# Minibinder substitutions against a Chloroflexota transcriptional repressor

The starting design is a 75-residue helical minibinder that sits with its first two helices against a transcriptional repressor from a Chloroflexota bacterium.

Target sequence: MQLFAVTMNRHSTAVDALRAGGYRLTPQRVMVLSILAERPGHLGVEEIFREVHRLYPFVDVATVYRTLQLLKRLHLVLELDVGGHARYELVEADRHHHMVCRVCGRTIDFSPRYLDQFRKSLVAEFGFAPDLEHFAVAGTCADCARKPAAAPRPATANARPRGRSADSWTP

Starting design: MSEEERRRKIAFAIRILEEFRRAIREGRFTPWERLLLEAVMSEEFGVPEEEVEKYSLAEFEEWLDRKIRELKGLQ

A model of the two together, with the target as the first chain:
Amino acid sequence: MQLFAVTMNRHSTAVDALRAGGYRLTPQRVMVLSILAERPGHLGVEEIFREVHRLYPFVDVATVYRTLQLLKRLHLVLELDVGGHARYELVEADRHHHMVCRVCGRTIDFSPRYLDQFRKSLVAEFGFAPDLEHFAVAGTCADCARKPAAAPRPATANARPRGRSADSWTP
Amino acid sequence: MSEEERRRKIAFAIRILEEFRRAIREGRFTPWERLLLEAVMSEEFGVPEEEVEKYSLAEFEEWLDRKIRELKGLQ
């Protein structure tokens, strides 16, 4: 029990990577990371904001969005397009890749080895060494492929919220 | 910063620290809550990160008790 608790207290992959990039581990960054780590699947900005705001009302949606953009830039979070909306999930330490159904939003994990031949082809054809450590691909899952097709709606999912943040609680 | 804004920040800080103390005392202090408290202590209250990493539950509770008393004295 205590060994497990010590391991959980650090979440070494994401926390260590954030610190190695020279970024402090702020409360809002911890909150966003914890929500993504404890909820299965992928989440939109509003879902994440609701959970953060419930605990800490001074954090606004713009702060959550900027945190997600930072985590995406650091490759700690993947941004996915699901039904025309941006959704986010934590990059896992075991380097699982994801297939995401753009119809139902279901994710299917797959081993990095399924990308080995693709990597080799890019090197052989172009001399390009691709970064495939955090790979996600959108498509249609088997269940949705068996259903009668529904017309997709065109949508823009990348609205950037605007706002202010308050990130100090000390007098 | 206005005096009203300062009072609101102090009251909020007290409420948040009391929530952490309650979680410890009720046996529901999760690993994520521990990491969040560590971040609050280091970023908002200036406790060195290397020290806070090593805190026991008893040390967290003692720190929280002391800090809450200090903040209440500022109201």

On the binder's first helix, F12 rests against target Y56, P57 and F58. Along the second, W32, L36, A39, V40 and E43 follow a target surface running from E38 back to R24. Every structure and binding outcome here is computed, and none is measured. Each candidate is compared with the parent sequence, the best design so far, and substitutions always refer to the binder.

## W32L

W32 hydrogen-bonds to target H11 and E38 and lies against V30, L33, S34 and A37. After W32L, the binder is predicted to hold the target far more loosely than the parent sequence does. No reliable pose emerges. Leucine probably cannot replace the indole's broad surface and hydrogen-bond donor, so W32 stays.

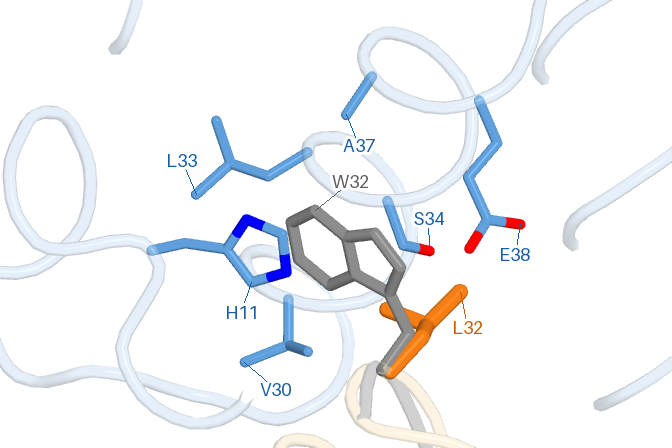
W32L laid onto the parent pose near target H11, S34 and E38, with the old side chain gray, the new one orange and target residues blue. The close-ups each come from a single predicted structure, whose polar contacts are dashed; only those that persist from model to model count as bonds in the text.

## E49I

E49, on the third helix, forms a salt bridge with target R19. With E49I, the modelled association seems to hold. Isoleucine makes no lasting contact, suggesting that this bridge contributes little. The parent sequence is unchanged.

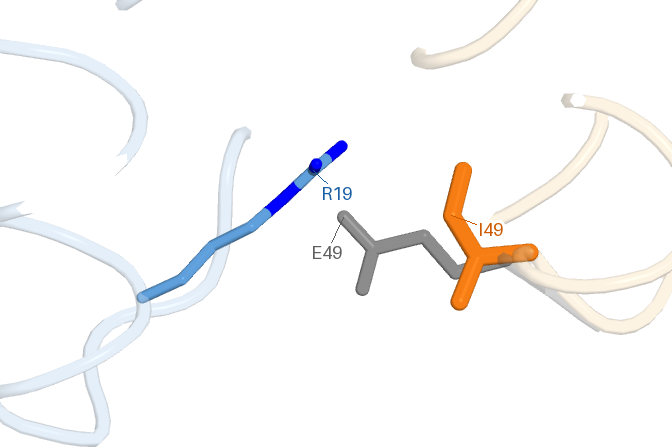
E49I beside target R19.

## P31F

P31, at the start of the second helix, touches target M8. The prediction for P31F is greatly improved binding. F31 lies against target H11 and V15, while W32 also reaches V15 and F12 gains L55. The aromatic ring likely covers surface that proline cannot reach. This candidate becomes the parent sequence.

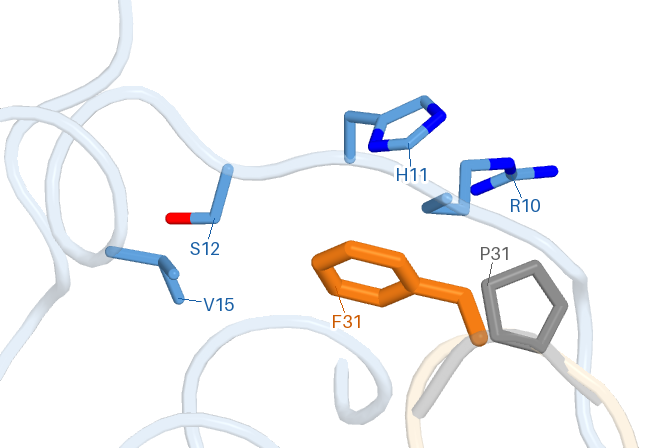
P31F near target H11 and V15, with the old binder laid onto the new pose.

## R8A

R8, on the first helix, only grazes target F58. The computed verdict on R8A is that it is inconsequential. Alanine has no persistent contact, and the arginine was apparently adding little. The substitution is not kept.

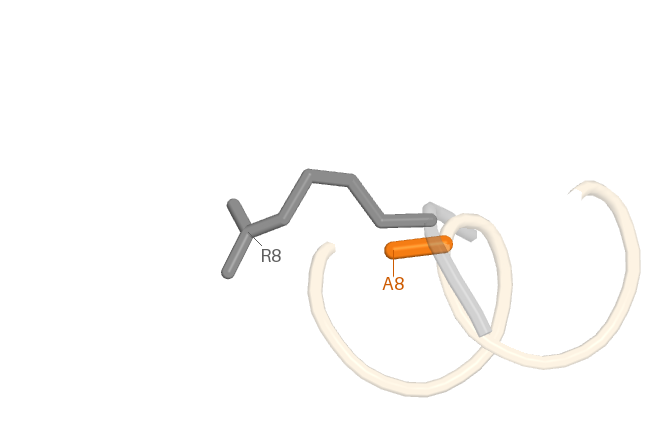
R8A, with no target residue close enough to draw.

## E33F

E33, on the second helix, leans on target L3. Given E33F, the binder is expected to bind much as before. The ring finds no stable partner, and F12 loses target L55. Extra hydrophobic surface seems to help little unless it settles against something, and E33 remains.

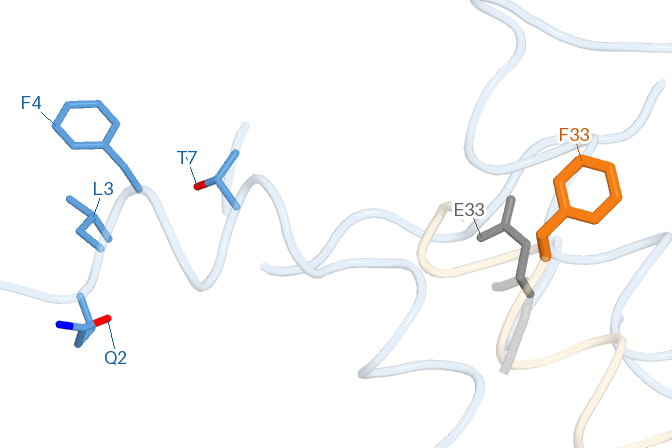
E33F near target L3 and F4.

## E43D

E43 forms a salt bridge with target R24 and touches T26 and P27. After E43D, the predicted grip is about as tight as that of the parent sequence. Aspartate keeps these contacts, so the shorter acid appears sufficient, but it is not adopted.

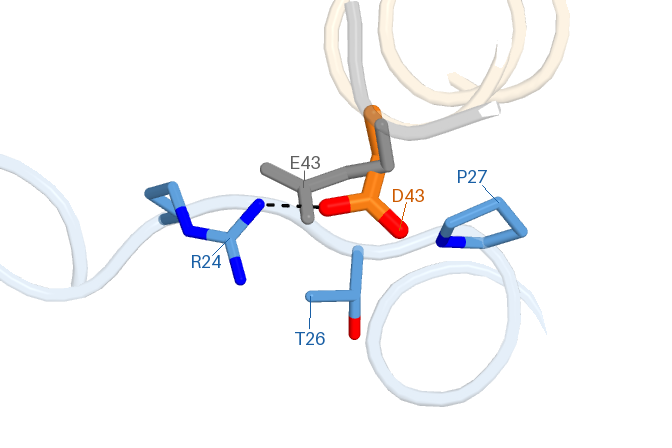
E43D beside target R24, T26 and P27.

## F31T

F31 covers target H11 and V15. With F31T, the computed association deteriorates. Threonine makes no steady contact, and binder L35 loses target V30. Like proline, it is probably too small to span this patch. F31 is retained.

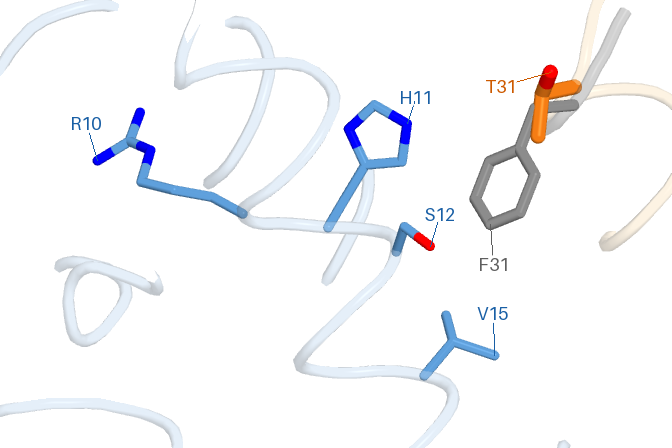
F31T near target H11 and V15.

## A39Q + V40Y

On the second helix, A39 sits against target T26 and P27, and V40 against P27 and W169. The prediction for A39Q + V40Y is severely impaired binding. The candidate has no dependable pose and is dropped. Larger side chains may crowd the close approach to P27, though either substitution could be responsible.

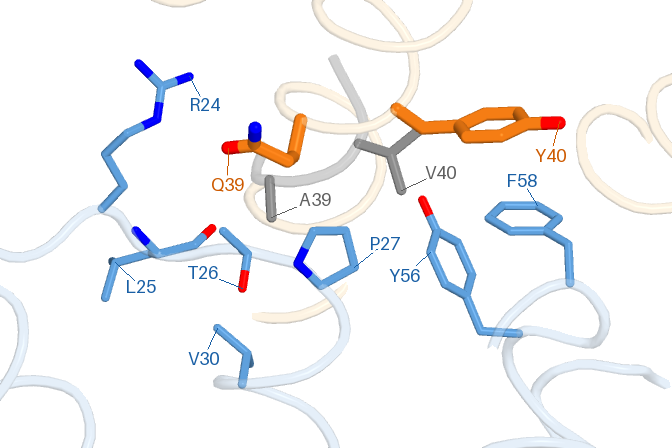
A39Q + V40Y near target T26 and P27.

## F20Y + F31P

F20, on the first helix, contacts target F4, while F31 meets H11 and V15. The computed verdict on F20Y + F31P is strongly detrimental. Neither new residue holds a contact, the pose shifts, and binder L35 loses target V30. Undoing P31F could explain the decline, leaving the effect of the tyrosine hydroxyl unknown. Both substitutions are discarded.

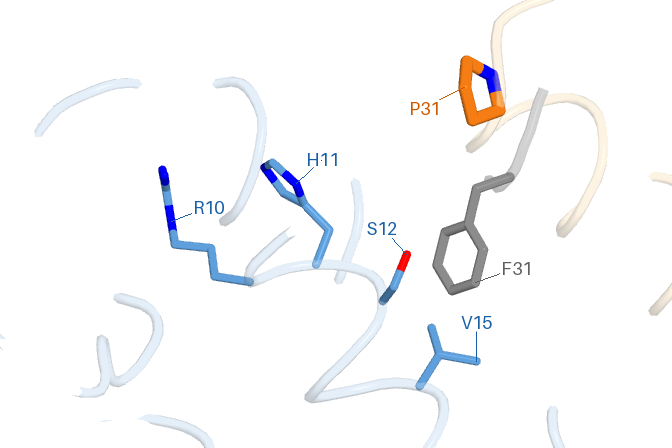
The F31P substitution near target H11 and V15.

## K9R + V52A

K9, on the first helix, rests on target F58, whereas V52, on the third, has no regular target contact. Given K9R + V52A, the binder is expected to bind better. R9 only brushes F58, A52 makes no lasting contact, and contacts with target L55 and W169 disappear. The contacts do not explain the gain, and neither substitution can be credited alone. Both enter the parent sequence.

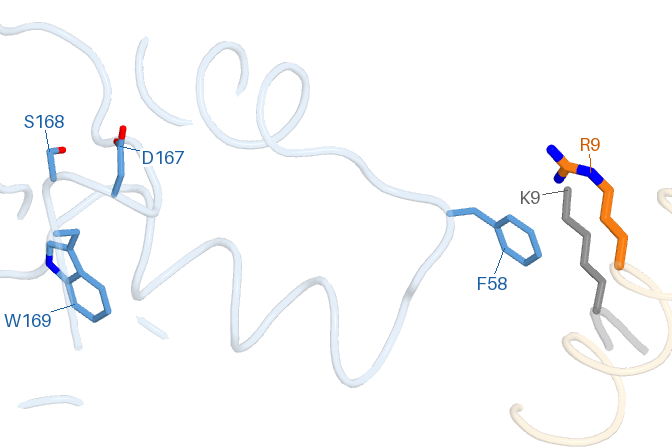
K9R near target F58 and W169.

## I16L

I16, on the first helix, makes only glancing contact with target L55. After I16L, the binder is predicted to hold on more tightly than the parent sequence does. L16 settles against target Y56, and F31 picks up V15 in this model. Branching farther from the backbone may let leucine fit the tyrosine ring better. I16L is carried forward.

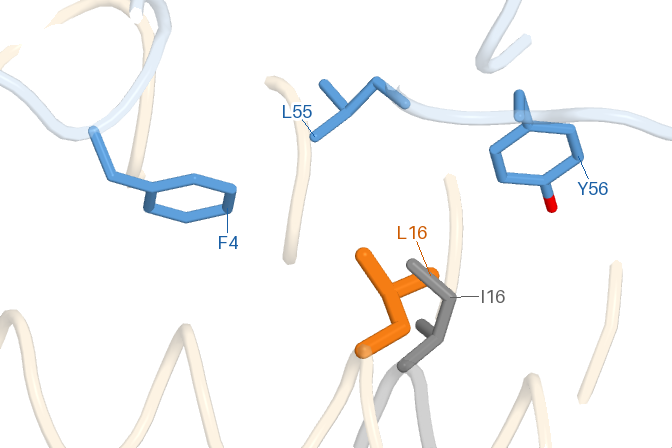
I16L near target L55 and Y56.

## E38W

The binder's E38, on the second helix, forms a salt bridge with target R19. With E38W, the modelled association weakens. Tryptophan scarcely reaches R19, and F31 loses target V15. Lost charge pairing, added bulk or both may be the cause. The glutamate stays.

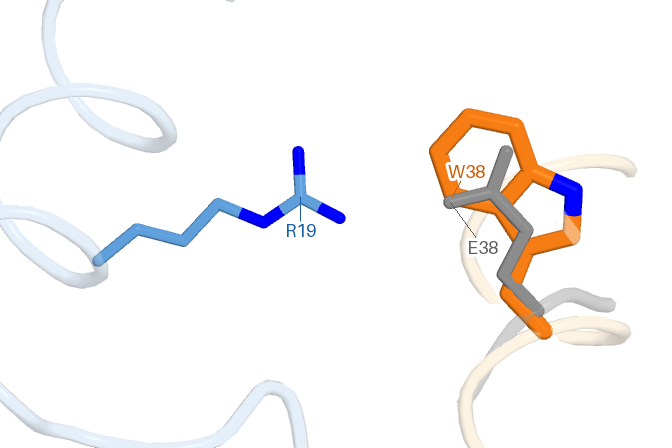
Binder E38W beside target R19.

## L16Q

L16 lies against target Y56. The prediction for L16Q is impaired binding. Glutamine still contacts Y56 and W32 gains target V30, but binder E19 and E33 both lose target F4. A polar amide likely suits this aromatic neighborhood less well than leucine, which is retained.

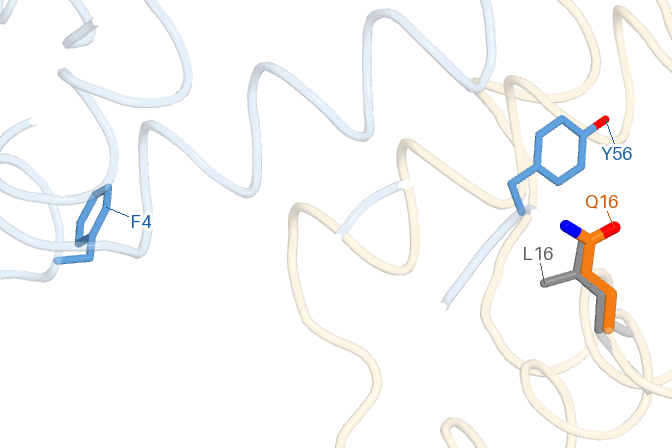
L16Q near target F4 and Y56.

## E43D in the current parent sequence

E43 still pairs with target R24 and touches T26 and P27. Here the computed verdict on E43D is neutral. Aspartate keeps R24 and P27 but loses T26, while W32 gains V30 and F31 loses V15. Either acid seems adequate, and E43 stays.

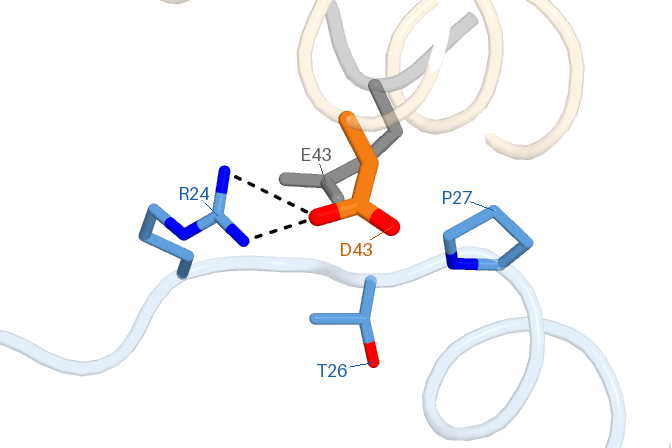
E43D near target R24, T26 and P27.

## W32T

W32 now spans target V15, L33, S34, A37 and E38. Given W32T, the binder is expected to bind far worse. Threonine touches and hydrogen-bonds to target H11 instead, while F31 loses V15, and E19 and E33 lose F4. Together with W32L, this suggests that neither a smaller hydrophobe nor a hydrogen bond replaces the indole's coverage. The candidate is dropped.

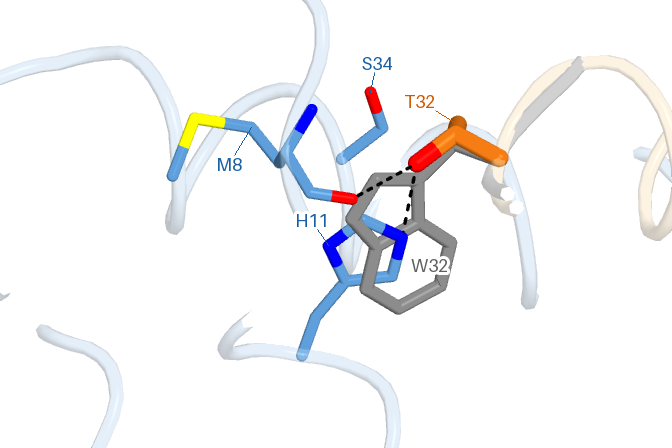
W32T near target M8, H11 and S34, with the old binder laid onto the new pose.

## The final design

The best design carries K9R + I16L + P31F + V52A. It is predicted to bind far better than the starting design, with a confidently modelled interface.

Final sequence: MSEEERRRRIAFAIRLLEEFRRAIREGRFTFWERLLLEAVMSEEFGVPEEEAEKYSLAEFEEWLDRKIRELKGLQ

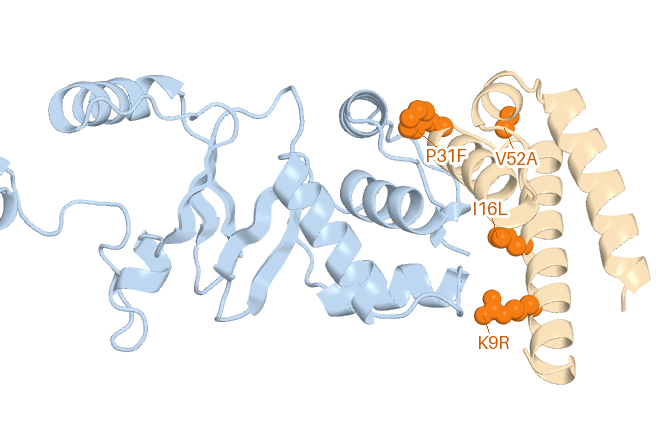
The final complex, with the target pale blue, the binder pale orange and side chains that differ from the start as orange spheres.

## What the predictions favor

The predictions favor large aromatics at the start of the binder's second helix: F31 against target H11, S12 and V15, and W32 across V15, L33, S34, A37 and E38. Every smaller residue tried at either position fares worse. Farther along, L35 and L36, never varied, cover the surface around target V30. Compact A39 and V40 sit against P27, and enlarging both together is best avoided.

On the first helix, leucine is preferred to isoleucine or glutamine at position 16, against target Y56, beside the untested F12 on Y56, P57 and F58. R9 and A52 are supported only as a pair.

Among the charged contacts, binder E38 is favored over tryptophan opposite target R19, and either acid serves at position 43 opposite R24. The substitutions tried at 8, 33 and 49 make little predicted difference, so adding hydrophobic side chains offers no evident benefit where they find no target surface to cover.